User: My target is a LysR substrate-binding domain-containing protein from Anaerostipes, possibly just one domain of it, and I have a 65-residue minibinder.

Target sequence: MPYNEHIAKIAGGKADCSILAEPRKECLGDLIFTKLFEDTYSFCMRPEHPLADRSLLKADDLTDGSILCGNYYYMKYPFHQQLSAVSSRIQVLDSEYDMSIRSKVLLTDDIFAIHSRWSSQYQSFLTVVPSDLPAGPVGAVCRKNPSPAVTHFLSYF

Starting binder: MSEKAKKMLEIAKRNAPELMANPKIYKKIEKDIEKFVKGEDAIQSSMSEKDFEELFVEAIIKKNS

The predicted pose of the binder on its target:
């Protein structure tokens, strides 16, 4: 489900709560964002990529890297804006669900940027290398006065 | 105990072995994991199941540490 659809479903009463990277205030309206943690970027790459043997990527490792990322303009901290500090070679994809991502990453030296907490789905066919680059807050988006089930869930944070 | 709860308990044992060695804390974390699994349908996410489970095990450990 695309990022903006989570917000629309909550606002329309079709969902109660979603875990999302922090949205821009303009996209929240009357919805509430509750921070749960700070995330980092991870980078998915072909197993033979020159960076694939790193345990942690730093900004200097990514200088002028060929970076693929989603278009997350609803986020307060969109990928291309945040990653422009480390590379000028950023390709913004039309959708994070683009099936060609697998082919592009496996066949080239392109690396795919993702929030670290969303990265494990790629571990079966790509090498995922974490970084120390901050990606910003991740948290719960819900309506005011959330249900007892949502309130209980959030109480763990 | 459901299969998801068993997986989350194994994550807790791996991530906090000294804490999980205390029988009172172990039982409390086990109970919190079971409550989470029972109520997780209220929360939507595009995270993988693995990432979602690891996130909430971390939170449950922190609450009980």
């Amino acid at each position: 489900m695309p990022y903006n659809e989570h917000i629309a479903k909550i606002a329309g009463g079709k969902a109660d709560c979603s875990i999302l990277a922090e949205p821009r205030k303009e996209c929240l309206g009357d919805l509430i964002f509750t921070k749960l943690f700070e995330d980092t970027y991870s980078f998915c790459m072909r197993p033979e990529h020159p960076l694939a043997d790193r345990s942690l990527l730093k900004a200097d490792d990514l200088t002028d890297g060929s970076i693929l990322c989603g278009n997350y303009y609803y986020m307060k901290y969109p990928f291309h804006q945040q990653l422009s500090a480390v590379s000028s070679r950023i390709q913004v994809l039309d959708s994070e669900y683009d099936m060609s991502i697998r082919s592009k990453v496996l066949l080239t030296d392109d690396i795919f940027a993702i929030h670290s907490r969303w990265s494990s789905q790629y571990q079966s066919f790509l090498t995922v290398v974490p970084s120390d680059l901050p990606a910003g807050p991740v948290g719960a988006v819900c309506r005011k006065n959330p249900s007892p089930a949502v309130t209980h869930f959030l109480s763990y944070f | 105990m459901s299969e998801k709860a068993k997986k989350m308990l194994e994550i807790a044992k791996r991530n906090a072995p000294e804490l999980m060695a205390n029988p009172k804390i172990y039982k409390k974390i086990e109970k919190d994991i079971e409550k989470f699994v029972k109520g997780e349908d209220a929360i939507q996410s595009s995270m993988s199941e693995k990432d979602f489970e690891e996130l909430f095990v971390e939170a449950i450990i922190k609450k009980n540490s």

What does the site look like?

Model: The target offers a strand around Ile19, nearby Phe37, a helical stretch from Arg117 to Gln123, and a helix bearing Phe153 and Tyr156, followed by Phe157. The binder meets them with helices 3 and 4 and the connecting loop. All structures and outcomes here come from computational predictions of the interface, not from measurements.

User: What does L55H do to the binder?

Model: It causes a large predicted loss. Leu55, in helix 4, rests against the target's Phe37, Arg117 and Phe157, while histidine reaches only Phe37. A polar ring probably suits this largely nonpolar patch poorly.

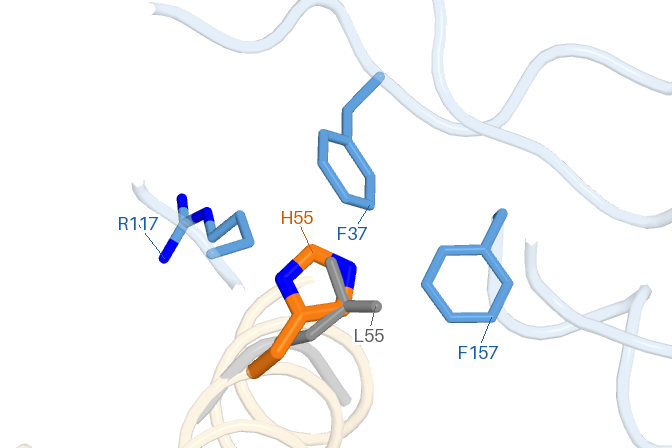
L55H beside target Phe37, Arg117 and Phe157, with the old side chain gray, the new one orange and target residues blue. Throughout, dashed lines are the polar contacts of just the one model drawn; the text counts only contacts that most of the models share.

User: And F56L, next door?

Model: Predicted binding is essentially unchanged. Phenylalanine contacts the target's Phe157, whereas leucine contacts Phe153. One hydrophobic contact seems to substitute for another, and the starting binder remains the best design so far.

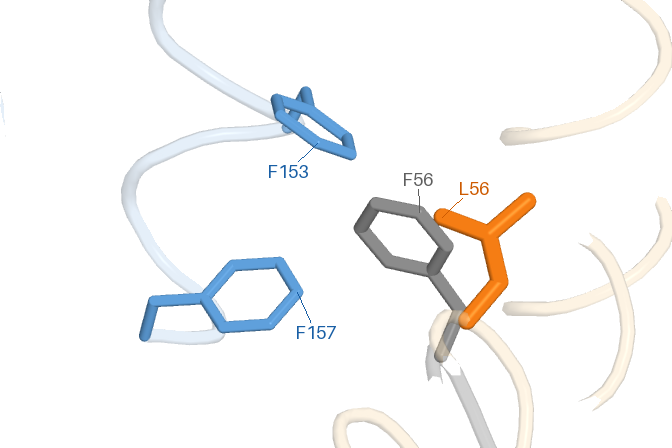
F56L with target Phe153 and Phe157.

User: How about S45V in the loop?

Model: It underperforms badly in silico. Serine sits against the target's Ile19, but valine meets Cys17 and Phe153 instead. The binder shifts, and its Ile43 leaves target Cys17 and Ile19, suggesting little room for extra bulk here.

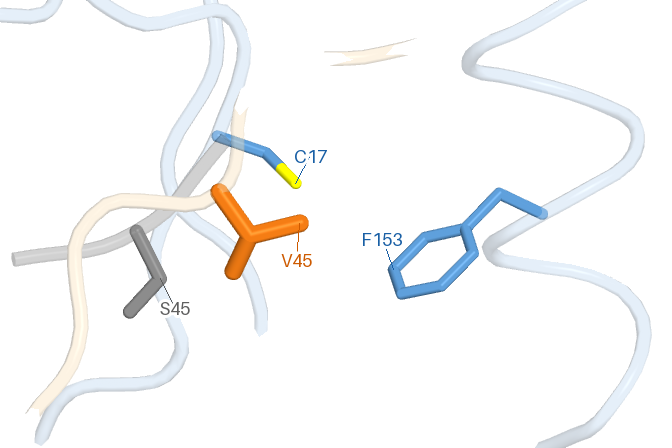
S45V with target Cys17 and Phe153, the old binder overlaid on the new pose.

User: What if D51N removes a charge from helix 4?

Model: The prediction hardly moves. Aspartate hydrogen-bonds to the target's Ser120 and the backbone of Ser119 and Ser120. Asparagine keeps a bond to Ser120 and finds the backbone of Arg117, so hydrogen bonding may matter more than charge.

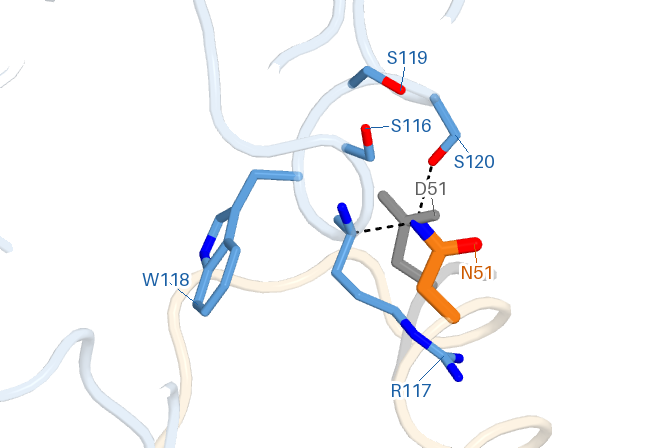
D51N with target residues Ser116 through Ser120.

User: What happens with S46P?

Model: Predicted binding is weaker. This loop serine hydrogen-bonds to the target's Trp118. Proline bonds to it through the backbone and lies against His6, Leu20 and Trp118, while binder Leu55 loses target Arg117. The added packing brings no benefit, perhaps because proline constrains the loop.

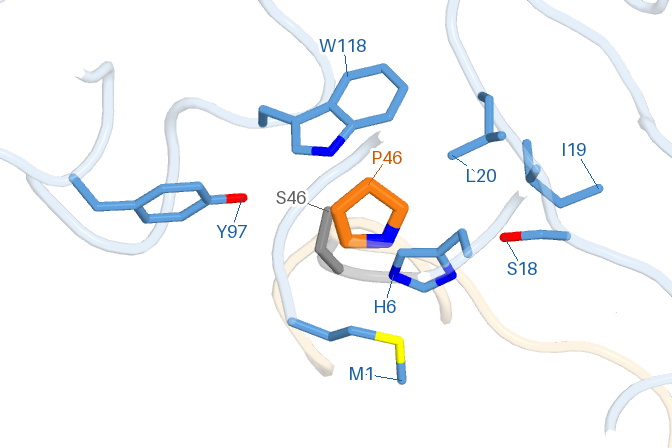
S46P with nearby target residues, including His6, Leu20 and Trp118.

User: How does L55E fare?

Model: The predicted loss is large. Glutamate retains the target's Phe37 and forms a salt bridge with Arg117, but gives up Phe157, as histidine does. Binder Asp51 also loses some contact with target Ser120. Even a salt bridge apparently cannot replace leucine's nonpolar packing.

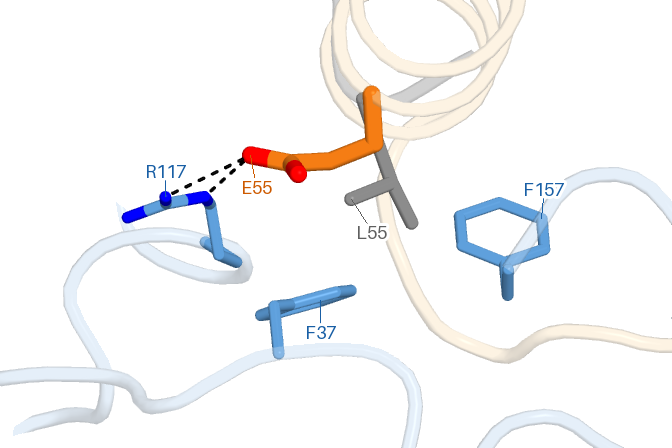
L55E with target Phe37, Arg117 and Phe157.

User: What about F36T, in helix 3?

Model: It performs about the same in silico. Phenylalanine lies against the target's Phe153, while threonine merely grazes Tyr156. The ring's contact appears dispensable in this design, though the mutation is not carried forward.

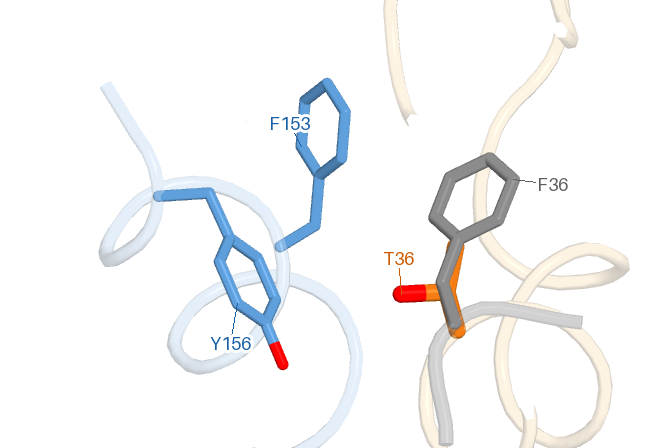
F36T with target Phe153 and Tyr156.

User: And S45Y?

Model: Predicted binding is much weaker. Tyrosine loses serine's contact with target Ile19 and only brushes Ala15 and Cys17. The binder moves, taking its Ile43 off target Cys17, Ile19 and Phe153. The ring probably cannot fit where serine does.

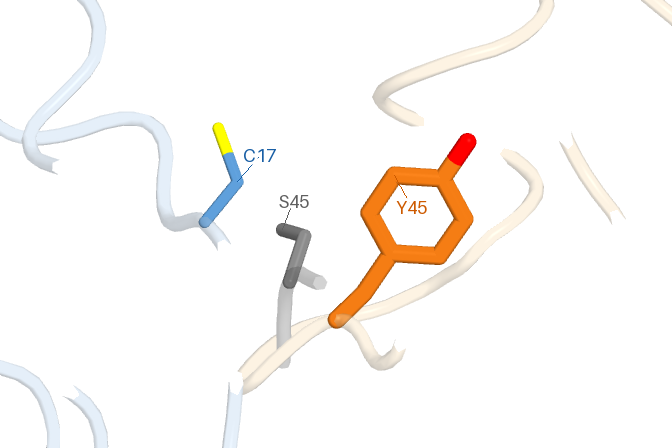
S45Y with target Cys17, the old binder overlaid on the new pose.

User: What does S45M do there?

Model: It too brings a large predicted loss. Methionine keeps target Ile19 and adds Cys17 and Phe153, yet the binder shifts and its Gln44 loses backbone pairing with Ile19. All three larger replacements pull binder Ile43 away from target Cys17 and Ile19, which points to a size limit at position 45.

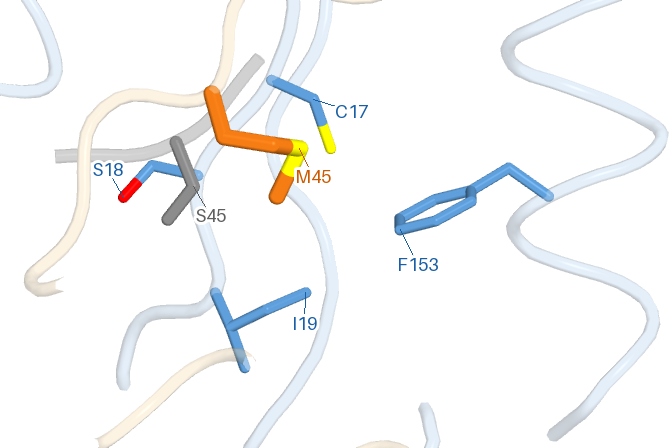
S45M with target Cys17, Ser18, Ile19 and Phe153, the old binder overlaid on the new pose.

User: What comes of G39D, in helix 3?

Model: It yields a predicted gain. Glycine has no consistent target contact, whereas aspartate rests against Ala149. The binder's Ile43, Phe52 and Phe56 also pick up target Val150, Phe153 and Tyr156, respectively. Replacing flexible glycine may steady the helix and seat the binder more closely. This becomes the best design so far.

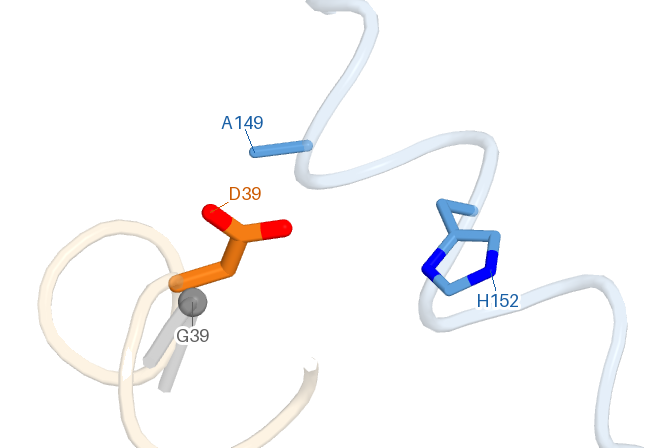
G39D with target Ala149 and His152.

User: With G39D in place, what does F52L do?

Model: Predicted binding stays about level. In helix 4, phenylalanine contacts the target's Phe153, while leucine barely reaches Ile19. Binder Phe56 trades target Tyr156 for Ile19, and binder Phe36 picks up Tyr156, so neighbors may compensate. This step is not kept.

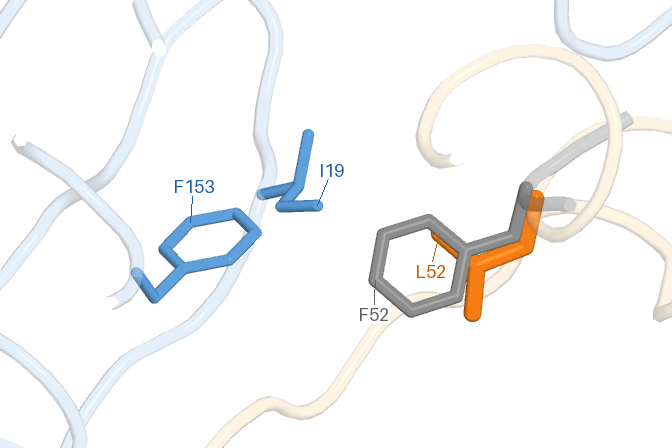
F52L with target Ile19 and Phe153.

User: And M47Q, in the loop?

Model: It underperforms by a wide margin in silico. Methionine nestles against the target's Phe37 and Trp118. Glutamine instead meets His6, Ser18 and Ile19, hydrogen-bonding to the Ile19 backbone. The pose changes, and binder Gln44 loses its pairing with target Ile19. Methionine's nonpolar contacts likely help anchor the loop.

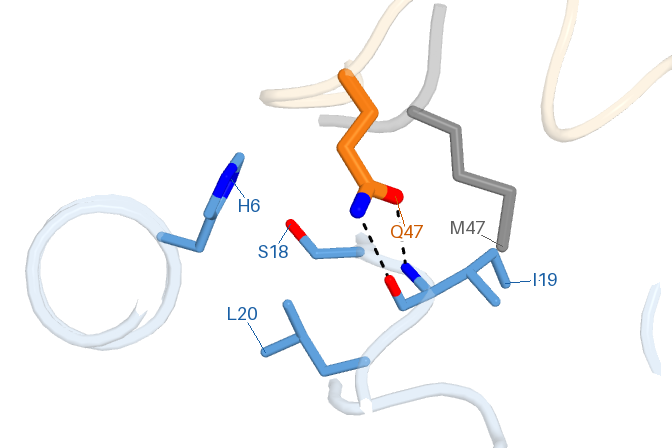
M47Q with target His6, Ser18, Ile19 and Leu20, the old binder overlaid on the new pose.

User: How does E58W turn out?

Model: The result is a predicted loss. Glutamate, in helix 4, forms a salt bridge with the target's Arg117, and tryptophan exchanges that for packing against Phe37 and Phe157. The charge pair seems worth more here than added aromatic contact.

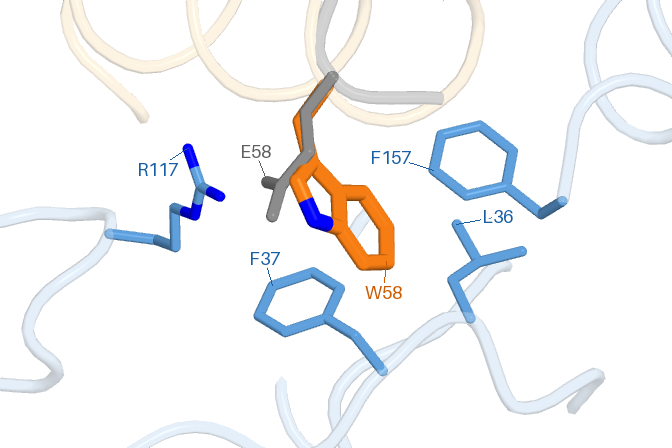
E58W with target Leu36, Phe37, Arg117 and Phe157.

User: What about Q44L?

Model: Predicted binding weakens. Like glutamine, leucine pairs its backbone with target Cys17 and Ile19 and touches Ser18. It adds contact with Ala15 and a backbone hydrogen bond to Ser18, while binder Ser45 loses target Ile19. These contacts do not clearly explain the outcome.

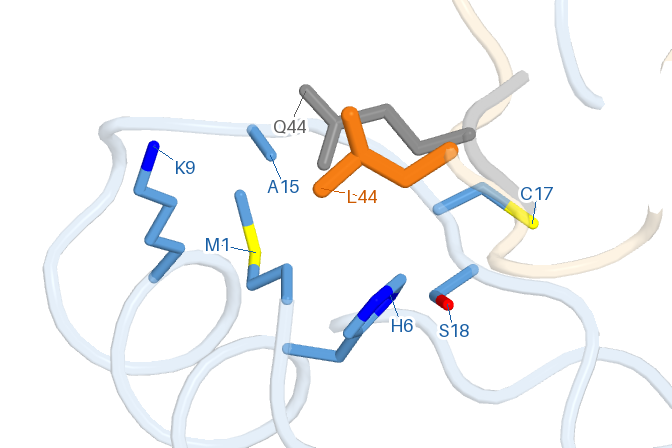
Q44L with nearby target residues, including Ala15, Cys17 and Ser18.

User: What does S46P do now that G39D is present?

Model: It again underperforms in silico. Proline touches the target's His6, Leu20 and Trp118, this time with no hydrogen bond to Trp118. That bond survives in the earlier proline step, so rigidity or a missing polar side chain is the likelier shared cause.

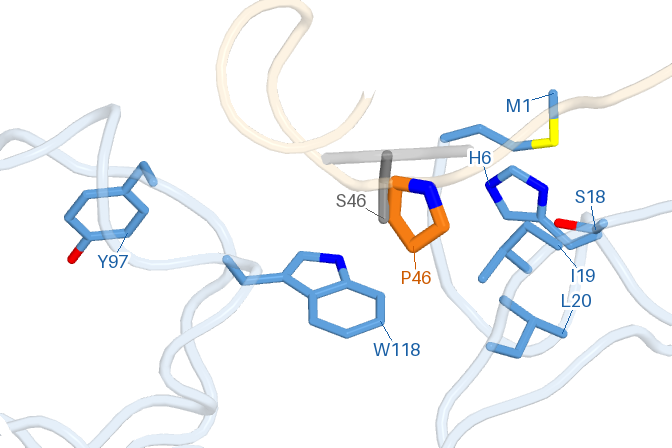
S46P in the G39D design, with target residues including His6, Leu20 and Trp118.

User: And S46D?

Model: This mutation outperforms the G39D design in silico. Aspartate gives up serine's hydrogen bond to target Trp118, but bonds to His6 and Tyr97 and packs against His6. Its carboxylate seems well matched to these polar side chains. The best design so far now carries G39D+S46D.

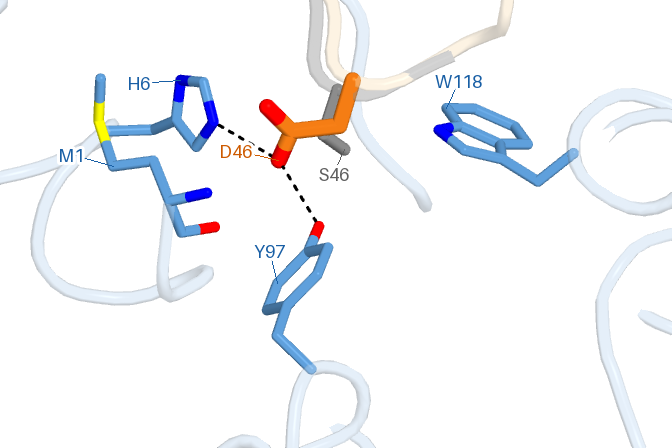
S46D with target Met1, His6, Tyr97 and Trp118.

User: What does F36I do to that design?

Model: Predicted binding is weaker. Isoleucine keeps phenylalanine's contact with target Phe153 and adds Tyr156, but the binder's Ser45, Asp46 and Met47 lose target Ile19, Tyr97 and Phe37, respectively. The loop may be disturbed indirectly. Since threonine is tolerated in the starting design, losing the ring is not a sufficient explanation.

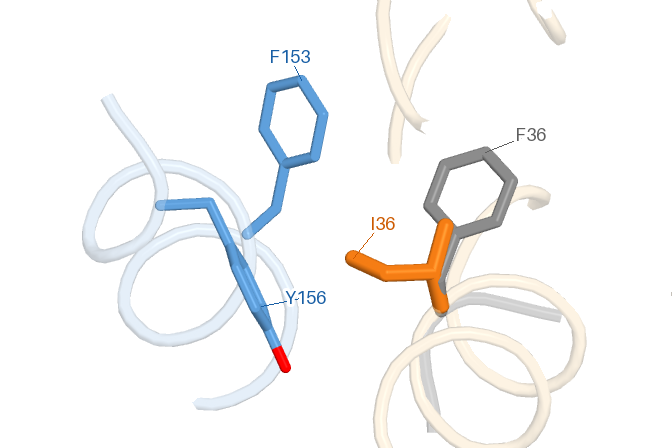
F36I with target Phe153 and Tyr156.

User: Which design is best overall?

Model: It is G39D+S46D, which outperforms the starting binder in silico and has a confidently predicted interface.

Final binder: MSEKAKKMLEIAKRNAPELMANPKIYKKIEKDIEKFVKDEDAIQSDMSEKDFEELFVEAIIKKNS

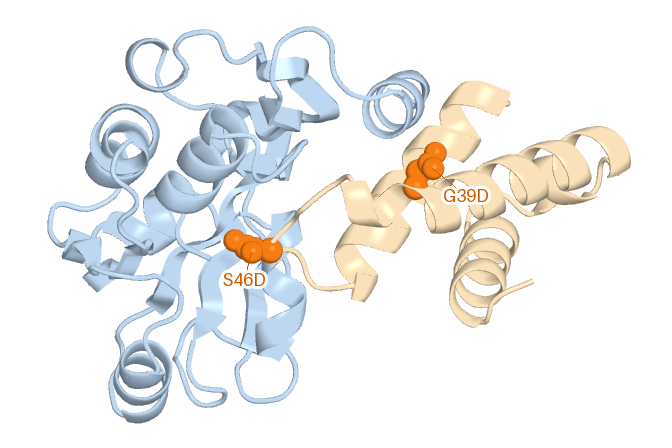
The final complex, with the target pale blue, the binder pale orange and side chains that differ from the start shown as orange spheres.

User: So what does this target want from a binder?

Model: The predictions favor a loop that pairs with the target's Cys17 and Ile19 through the backbone of binder Gln44, with Ile43 packed alongside and a small serine at 45. They favor nonpolar anchors at binder Met47, against target Phe37 and Trp118, and at Leu55, against Phe37, Arg117 and Phe157.

Around these, the preferred polar residues are binder Asp46 facing target His6 and Tyr97, a hydrogen-bonding side chain at 51 facing Ser120, and Glu58 facing Arg117. Aspartate is favored over glycine at binder position 39, beside target Ala149. Positions 52 and 56 each accept leucine, while tolerance at 36 depends on the replacement or the surrounding design.

The predictions argue most strongly against bulk at 45 and polar replacements at 47 or 55, and also against proline at 46, leucine at 44, isoleucine at 36 and tryptophan at 58. Extra packing alone does not ensure a predicted gain, especially when it moves the loop off the target's strand.